# Fitting a nanobody to a GntR family regulator

How does a binder grip a surface that mixes oily side chains, positive charges and exposed backbone? Covering the oily parts releases water, but each polar group buried along the way needs a new partner. This is the problem posed by a site on a GntR family transcriptional regulator from a Verrucomicrobiota bacterium.

Target sequence: MNREWNDTQPIYRQLRDRGVHMILDGVLKEGDPLPSVRNVAAEFRVNPLTVLKAYQQLVHEDLVEMRRGLGMFVKAGARALLLKGERQKFLN

Starting nanobody (VHH): QVQLVESGGGSVQPGGSLRLSCVVSGYYSSVDFMGWFRQVPGKGLEWVSGIDTSGDTRYYADSVKGRFTISQDNAKNTVYLQMNSLKPEDTAMYYCAAFYDDPSEGRMTFYWGKGTQVTVSS

Here is the predicted structure of the unmutated complex.
């Protein structure tokens, strides 16, 4: 099933947002590896580099860490960091 | 098993140019993506540029777009980063990364080298 993209934001940011929701919902748990870039790219019919860019954004935001020789993993404390950030946006 | 060796760093004045090289030994033919990231003291990691080795698609961070060019020479298992119009803000340790993506196993792996220092100052 194809999902339509929002035209007002870059695709990689929308993929990043999906990753954030998966962490918040517990679908991606702390310590879980991120899935294959090519699998995600095929599922959403996007360029693999777009998926990688979304992953790199999650690393930049301290939600995901790179482990040499292994891959990218959800950081301990990632869900807590997201919940703190969401609460701050609500209060402001 | 996989080793990456960065070279080409050094000291240059603002406005200067450097060309970084990254030689990959071992499993190069299976590399899906190559890229460069940098670490500035007091900041986190910043992905600077990347390339899909199979599709020749390239990515650049906004901070370097128009100034840096990533390229590859598959015959030499080498990725290059041409850095022009260098600024003091580009001072960092630059790391080359190889990304192995395995859709059938549903996983990916990263390797990166020890880095090469780039210093841009008067």
């Amino acid at each position: 099933m194809n999902r339509e993209w929002n035209d007002t934001q870059p695709i990689y940011r929308q993929l990043r947002d999906r990753g954030v929701h998966m962490i918040l919902d517990g679908v991606l748990k702390e310590g879980d590896p991120l899935p294959s870039v090519r699998n995600v790219a095929a599922e959403f019919r996007v360029n693999p580099l777009t998926v990688l860019k979304a992953y790199q954004q999650l690393v930049h935001e301290d939600l995901v860490e790179m482990r040499r020789g292994l891959g990218m993993f959800v950081k301990a404390g990632a869900r807590a960091l997201l919940l703190k950030g969401e609460r701050q946006k609500f209060l402001n | 098993q996989v080793q990456l060796v960065e070279s080409g760093g050094g000291s240059v004045q603002p406005g200067g140019s450097l060309r970084l090289s990254c030689v990959v030994s071992g499993y190069y033919s299976s590399v899906d993506f190559m890229g460069w990231f940098r670490q500035v003291p007091g900041k986190g990691l910043e992905w600077v540029s990347g390339i899909d080795t199979s599709g020749d698609t390239r990515y650049y961070a906004d901070s370097v777009k128009g100034r840096f060019t990533i390229s590859q020479d598959n015959a030499k298992n080498t990725v290059y980063l041409q850095m022009n119009s260098l600024k003091p803000e580009d001072t960092a340790m630059y790391y080359c990364a190889a990304f192995y993506d395995d859709p059938s196993e549903g996983r990916m792996t990263f390797y990166w080298g020890k880095g090469t220092q780039v210093t841009v100052s008067s």

Numbering runs sequentially along each chain, without an antibody scheme. All structures and binding changes here come from computer evaluation of predicted interfaces, not from measurement. Each mutant is built from and compared with the parent, the best design so far.

## Y to Q at position 111

Q: The binder's Y111, in the CDR3 loop, rests against target G69. Which direction does predicted binding move with glutamine here?

A: Downward. The mutant has no reliable pose to inspect, but a flat ring probably covers glycine's exposed backbone better than a flexible amide does.

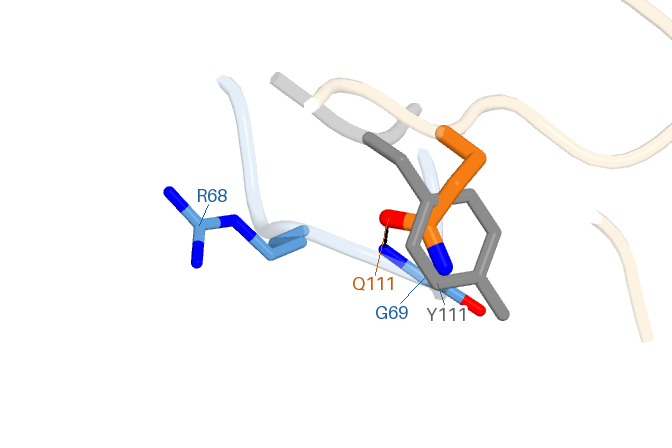
Y to Q at position 111 near target R68 and G69, with the old side chain gray, the new one orange and target residues blue. Only one of the repeated predictions is pictured each time, with dashes for its possible hydrogen bonds; only those that persist from model to model count as bonds in the text.

## D to F at position 52 and F to P at position 110

Q: D52 in CDR2 grazes target R38 and L49. F110 in CDR3 lies against target M66 and G71, and its backbone hydrogen-bonds to that of G69. Any predicted binding penalty from phenylalanine at 52 and proline at 110?

A: Yes, a large one, and the complex becomes uncertain. Proline lacks a backbone NH and may disrupt the pairing with G69, though either mutation could be responsible.

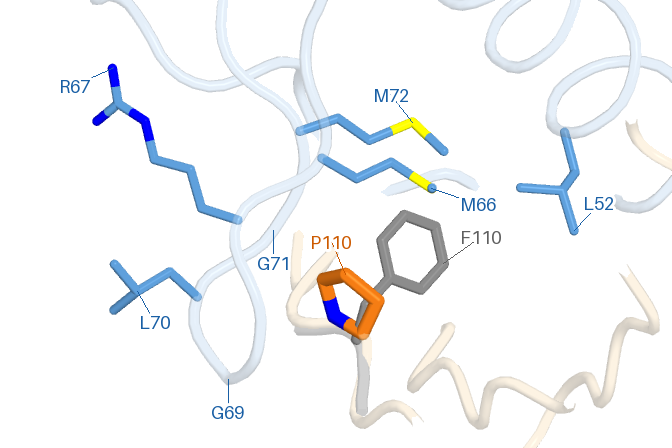
F to P at position 110, laid onto the parent's pose near target M66, G69 and G71.

## D to E at position 32

Q: D32 in CDR1 forms a salt bridge with target R38. Does the glutamate mutant enhance predicted binding?

A: No, it reduces it, leaving no dependable pose. Since the charge is unchanged, the extra length may put the carboxylate in a less useful place.

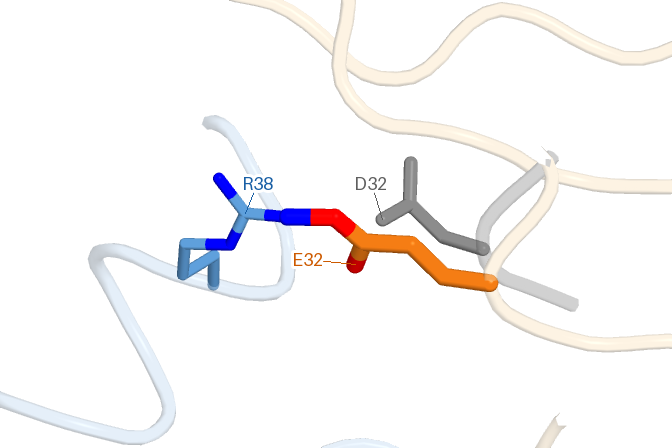
D to E at position 32, beside target R38.

## Y to G at position 111

Q: The parent still has Y111 against target G69. Which way does modelled binding move with glycine instead?

A: Sharply downward, and the binder cannot be placed with confidence. Glycine removes the side chain and loosens the backbone, which may explain why it costs more than glutamine.

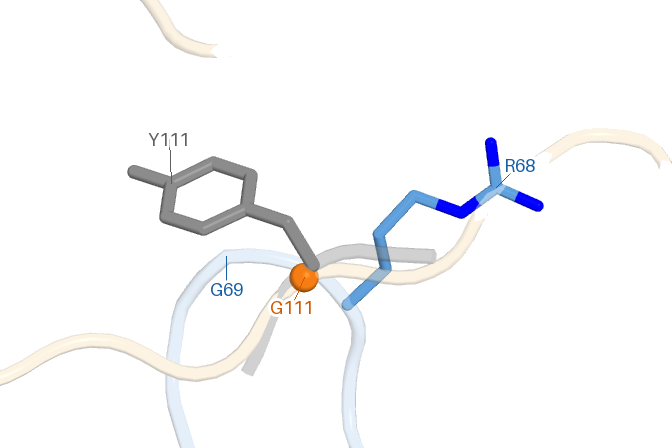
Y to G at position 111, overlaid on the parent's pose by target R68 and G69.

## T to S at position 57 and F to Y at position 99

Q: T57 in CDR2 touches target L49, while F99 in CDR3 meets target V37 and L52. Any predicted binding penalty from serine at 57 and tyrosine at 99?

A: None; it's a bonus, and this mutant becomes the parent. S57 keeps L49 and adds a hydrogen bond to target N47. Y99 gives up V37, keeps L52 and hydrogen-bonds to target Q56. The binder's framework W47 also trades target M66 for L52 and K53. Hydroxyls that find partners beside an oily patch plausibly help, but neither mutation can be credited alone.

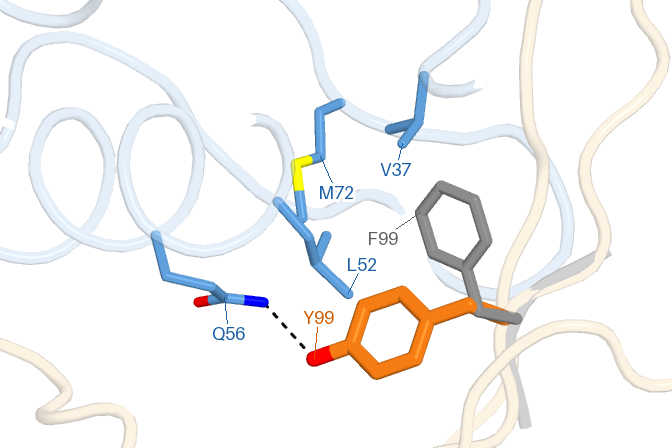
F to Y at position 99, among target V37, L52, Q56 and M72.

## G to E at position 106 and T to M at position 109

Q: In CDR3, G106 pairs backbone to backbone with target S36, and T109 sits against target G69 and L70. Does glutamate at 106 with methionine at 109 enhance computed binding?

A: No, it reduces it. E106 keeps the backbone bond, but M109 touches only L70. In the framework, L45 loses a backbone hydrogen bond to target H60, and W47 leaves target L52 and K53. These distant losses suggest a shifted binder, which either mutation might cause.

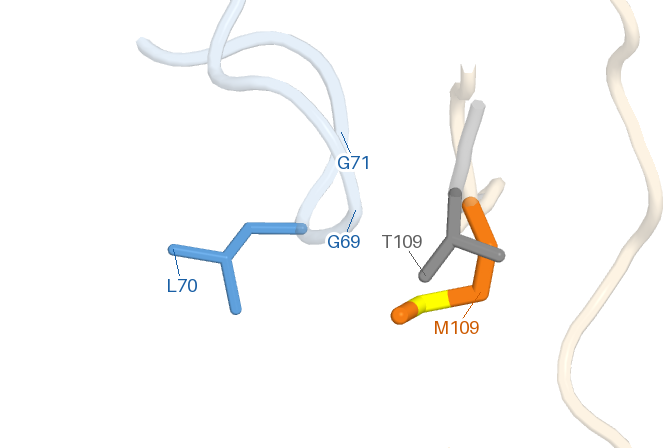
T to M at position 109, beside target G69, L70 and G71.

## T to I at position 109

Q: Binder T109 spans target G69 and L70. Which direction does predicted binding move with isoleucine, also branched but wholly nonpolar?

A: Downward. I109 retains only G69. Elsewhere, binder D32 and P103 lose their packing against target R38, as does D101 against target V37. The larger side chain may nudge CDR3 out of position.

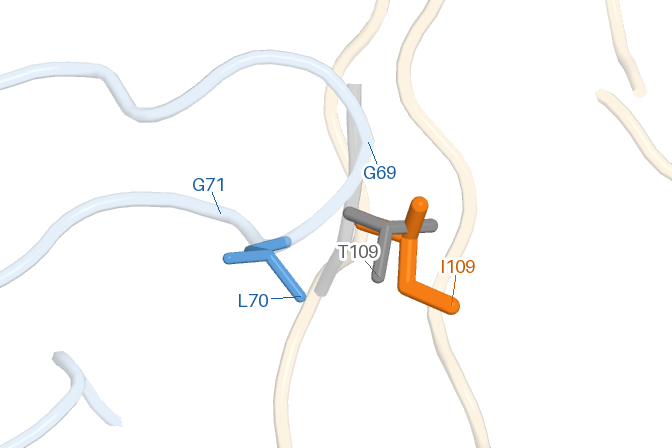
T to I at position 109, next to target G69, L70 and G71.

## P to N at position 103

Q: P103 in CDR3 leans on target R38, and its backbone hydrogen-bonds to target N39. Any modelled binding penalty from asparagine?

A: Yes, a penalty. N103 only brushes R38 and loses the N39 bond. Binder Y59 gains target L49, but W47 lets go of target L52 and K53. Proline's rigid ring probably helps hold this turn against the target.

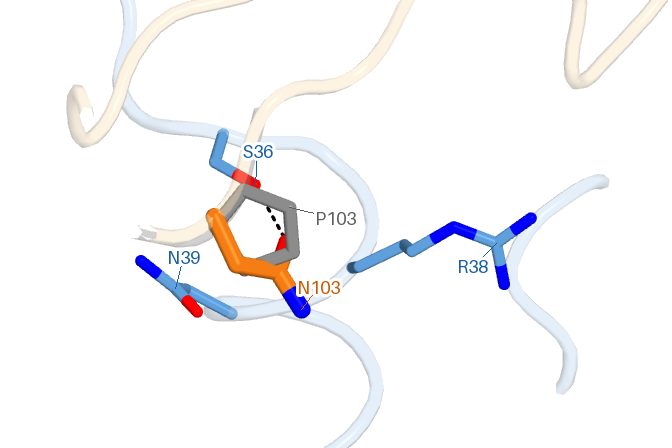
P to N at position 103, near target S36, R38 and N39.

## F to K at position 33 and R to L at position 58

Q: F33 in CDR1 nestles among target V37, R38, P48, L49 and L52, while R58 in CDR2 hardly reaches L49. Does lysine at 33 with leucine at 58 enhance predicted binding?

A: No, it greatly reduces it, and no trustworthy pose emerges. Putting a positive charge into an oily patch beside an arginine is the likelier cause, although the mutations are not separated.

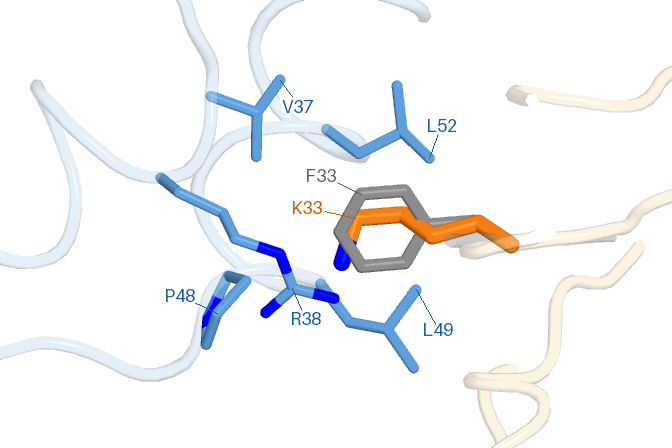
F to K at position 33, laid onto the parent's pose among target V37, R38, P48, L49 and L52.

## D to L at position 101

Q: D101 in CDR3 hydrogen-bonds to target S36 and to the backbone of target V37 and R38. Where does computed binding go with leucine?

A: Steeply downward, with no settled pose. Backbone NH groups at the start of a helix lack partners within it, and aspartate appears to cap them here. Leucine has a similar shape, but its side chain cannot accept hydrogen bonds.

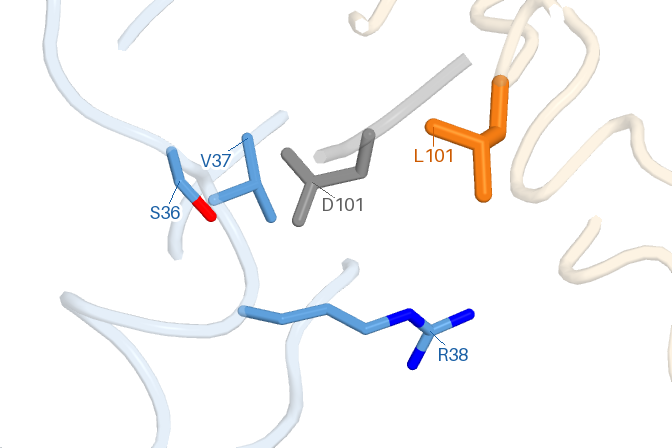
D to L at position 101, overlaid on the parent's pose at target S36, V37 and R38.

## S to R at position 57 and T to D at position 109

Q: Binder S57 bonds to target N47 and touches L49, while T109 meets target G69 and L70. Any predicted binding penalty from arginine at 57 and aspartate at 109?

A: Yes, a heavy one, and the new contacts cannot be assigned reliably. Both mutations put charges, which are costly to strip of water, where small neutral residues sit. Either or both could be at fault.

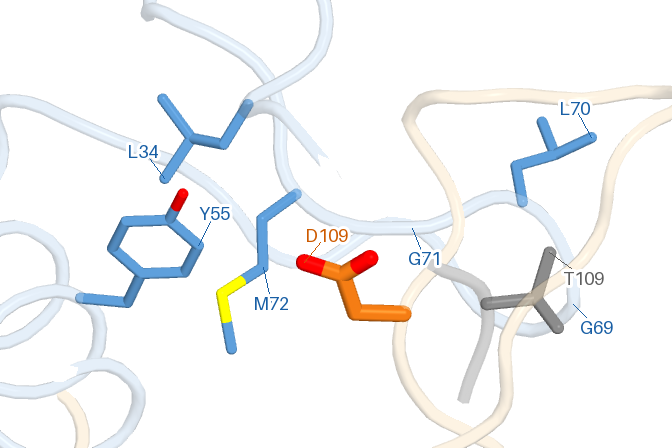
T to D at position 109, set on the parent's pose near target G69, L70 and G71.

## M to Y at position 108

Q: M108 in CDR3 fits against target V37, Y55 and M72. Does the tyrosine mutant enhance modelled binding?

A: No, it reduces it. Y108 keeps M72 and gains a backbone bond with target G71, but leaves V37 and Y55. Binder Y99 loses its bond to target Q56, while W47 and P103 shed packing contacts. A rigid ring seems to fit here less easily than flexible methionine.

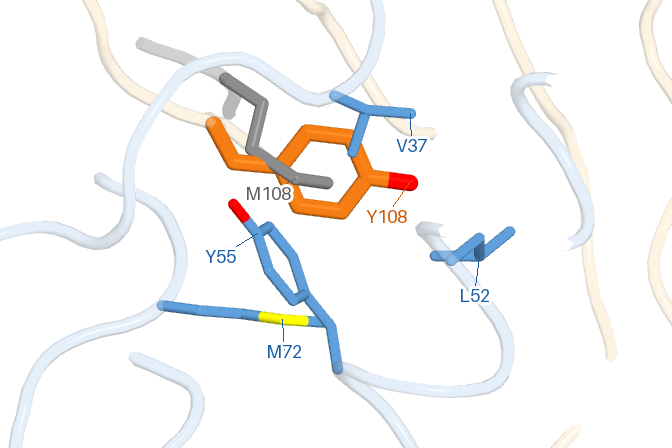
M to Y at position 108, among target V37, L52, Y55 and M72.

## F to Y at position 33 and P to D at position 103

Q: Binder F33 covers target V37, R38, P48, L49 and L52, and P103 engages target R38 and N39. Which direction does predicted binding move with tyrosine at 33 and aspartate at 103?

A: Downward. D103 forms a salt bridge with R38, and the backbone of binder G113 bonds to target R68. However, the N39 bond disappears, Y33 loses V37 and R38, and binder D32 no longer packs against R38. The new polar contacts apparently fail to repay these losses, whichever mutation causes them.

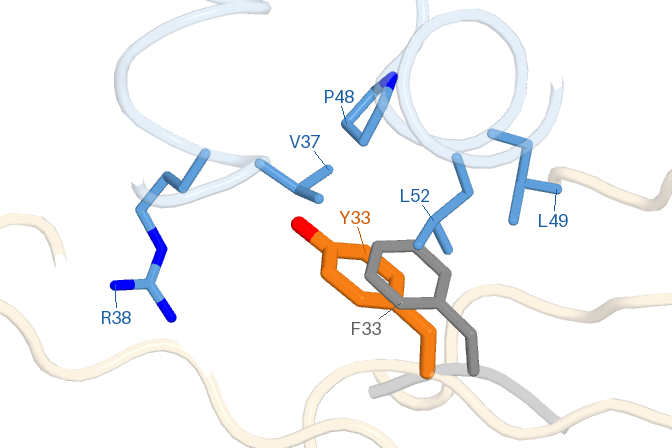
F to Y at position 33, with target V37, R38, P48, L49 and L52.

## S to K at position 57

Q: Binder S57 hydrogen-bonds to target N47 and rests on L49. Any computed binding penalty from lysine?

A: Yes, a penalty. K57 merely skims both residues, and the hydrogen bond is gone. Serine's short reach probably places its hydroxyl at N47, whereas lysine's long chain overshoots.

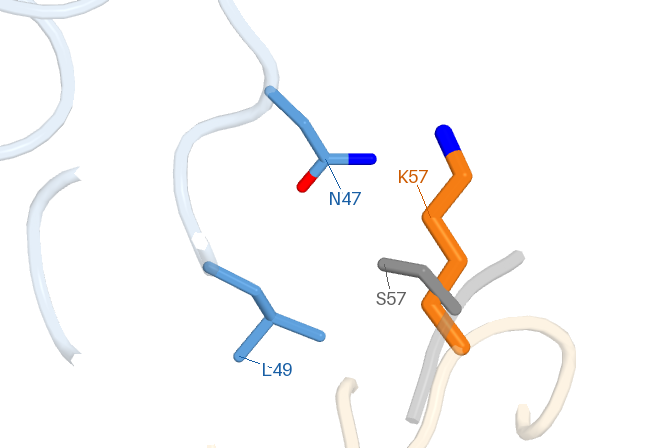
S to K at position 57, beside target N47 and L49.

## D to L at position 52

Q: In this parent, binder D52 lies against target L49. Does giving that oily neighbour a leucine partner enhance predicted binding?

A: No, it reduces it. The new leucine still touches L49, but binder D32 loses its packing against target R38. Aspartate may be useful for its negative charge near that arginine.

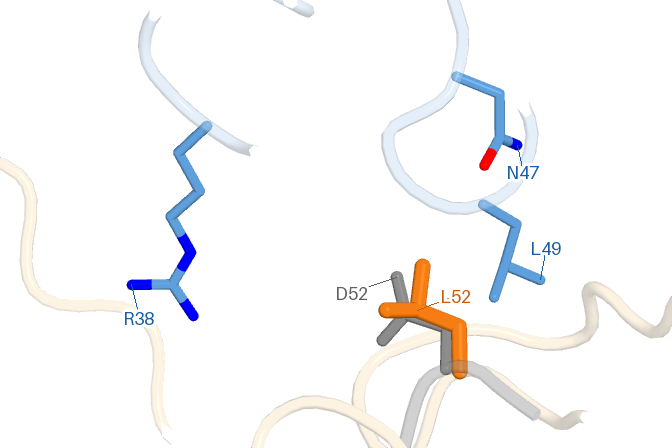
D to L at position 52, near target R38, N47 and L49.

## F to W at position 110

Q: Binder F110 contacts target M66, G71 and M72 and pairs with the backbone of G69. Which way does modelled binding move with tryptophan?

A: Far downward, without a convincing pose. The double ring is probably too bulky for this space and could pry apart the neighbouring backbone pairing.

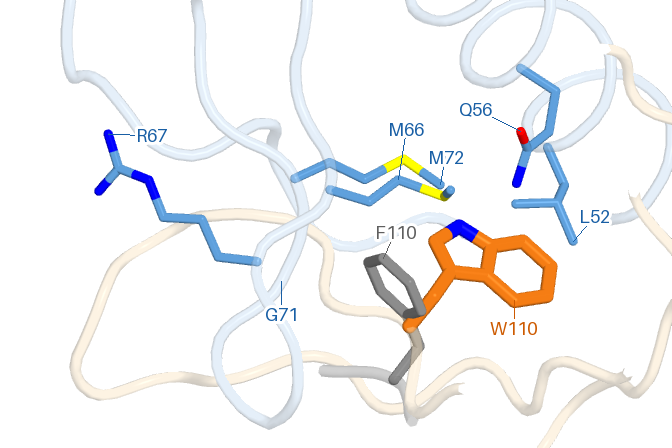
F to W at position 110, laid onto the parent's pose near target M66, G71 and M72.

## G to N at position 106

Q: Binder G106 holds target S36 through a bond between their backbones. Any predicted binding penalty from adding an asparagine side chain?

A: None; it's a bonus, and this mutant is the new parent. N106 preserves that bond, packs against target P35, and adds hydrogen bonds to target N39 and the S36 backbone. Its short amide seems well matched to these polar groups, whereas the earlier glutamate adds no such contacts.

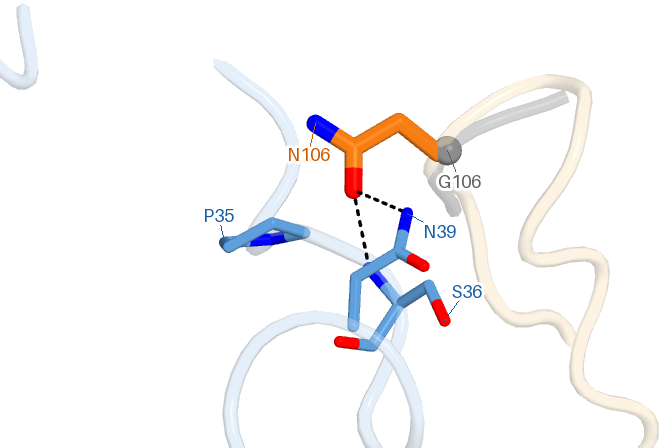
G to N at position 106, beside target P35, S36 and N39.

## R to D at position 107

Q: R107 in CDR3 hydrogen-bonds to the backbone of target L70. Does the aspartate mutant enhance computed binding?

A: No, it reduces it severely, and the pose is unresolved. Aspartate's short side chain cannot donate a hydrogen bond to a backbone carbonyl. Another negative charge may also unsettle this already acidic loop.

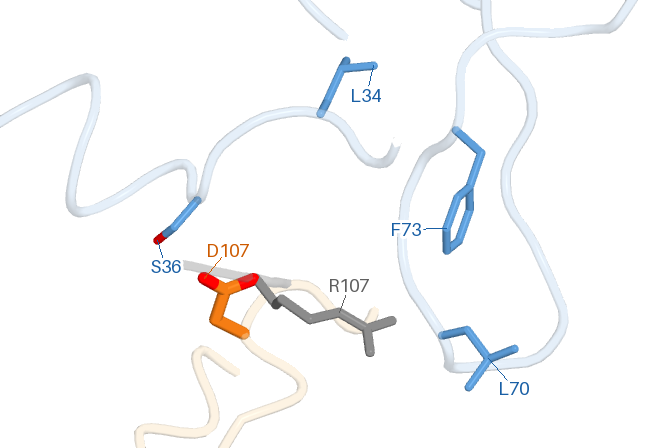
R to D at position 107, near target L34, S36, L70 and F73.

## F to M at position 110

Q: Binder F110 still sits against target M66, G71 and M72, with its backbone bonded to G69. Which direction does predicted binding move with methionine?

A: Upward, and the mutation is kept. M110 has the same partners, so the contacts alone do not explain the gain. A slim, flexible chain may settle more comfortably between the target's methionines, consistent with tryptophan's poor showing.

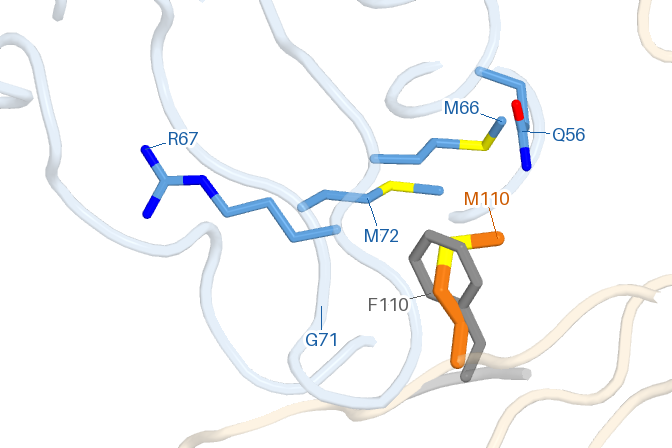
F to M at position 110, among target Q56, M66, R67, G71 and M72.

## What this target wants from a binder

The best design carries T to S at position 57, F to Y at position 99, G to N at position 106 and F to M at position 110. Its predicted binding is far better than the starting nanobody's, and its interface is modelled with confidence.

Final sequence: QVQLVESGGGSVQPGGSLRLSCVVSGYYSSVDFMGWFRQVPGKGLEWVSGIDTSGDSRYYADSVKGRFTISQDNAKNTVYLQMNSLKPEDTAMYYCAAYYDDPSENRMTMYWGKGTQVTVSS

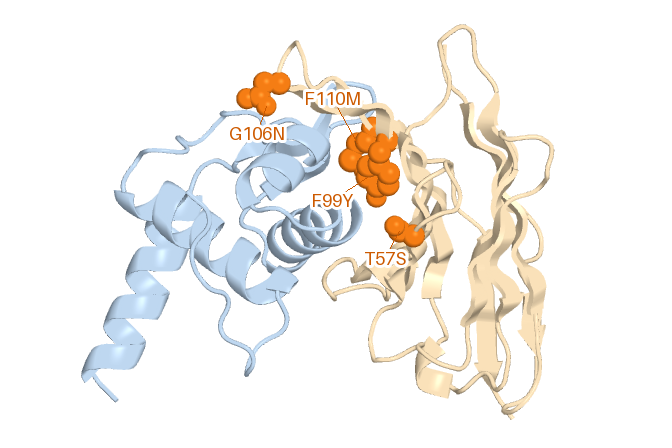
The whole final complex, with the target pale blue, the binder pale orange and side chains that differ from the start as orange spheres.

Around target S36 to N39, the predictions favor short, precisely placed polar groups. Binder D101 caps the helix, D32 and D52 form salt bridges with target R38, and N106 adds hydrogen bonds, with P103 likely steadying the turn.

On the oily patch around target L49 and L52, they favor aromatic rings at binder F33, W47 and Y99. At its rim, the hydroxyls of S57 and Y99, introduced together, reach target N47 and Q56.

Along target M66 to M72, they favor flexible methionines at binder positions 108 and 110, a compact threonine at 109 and a ring at 111, supported by framework F37 and W112. Arginine is preferred to aspartate at binder position 107, although in the final model it lies against target P33 instead of bonding to L70.

The predictions argue against bulkier side chains at binder positions 108 to 110, long positive ones at 57, and replacing the aspartates near target R38. Above all, they favor mutations that preserve the existing fit, since a new hydrogen bond or salt bridge may not repay what it displaces.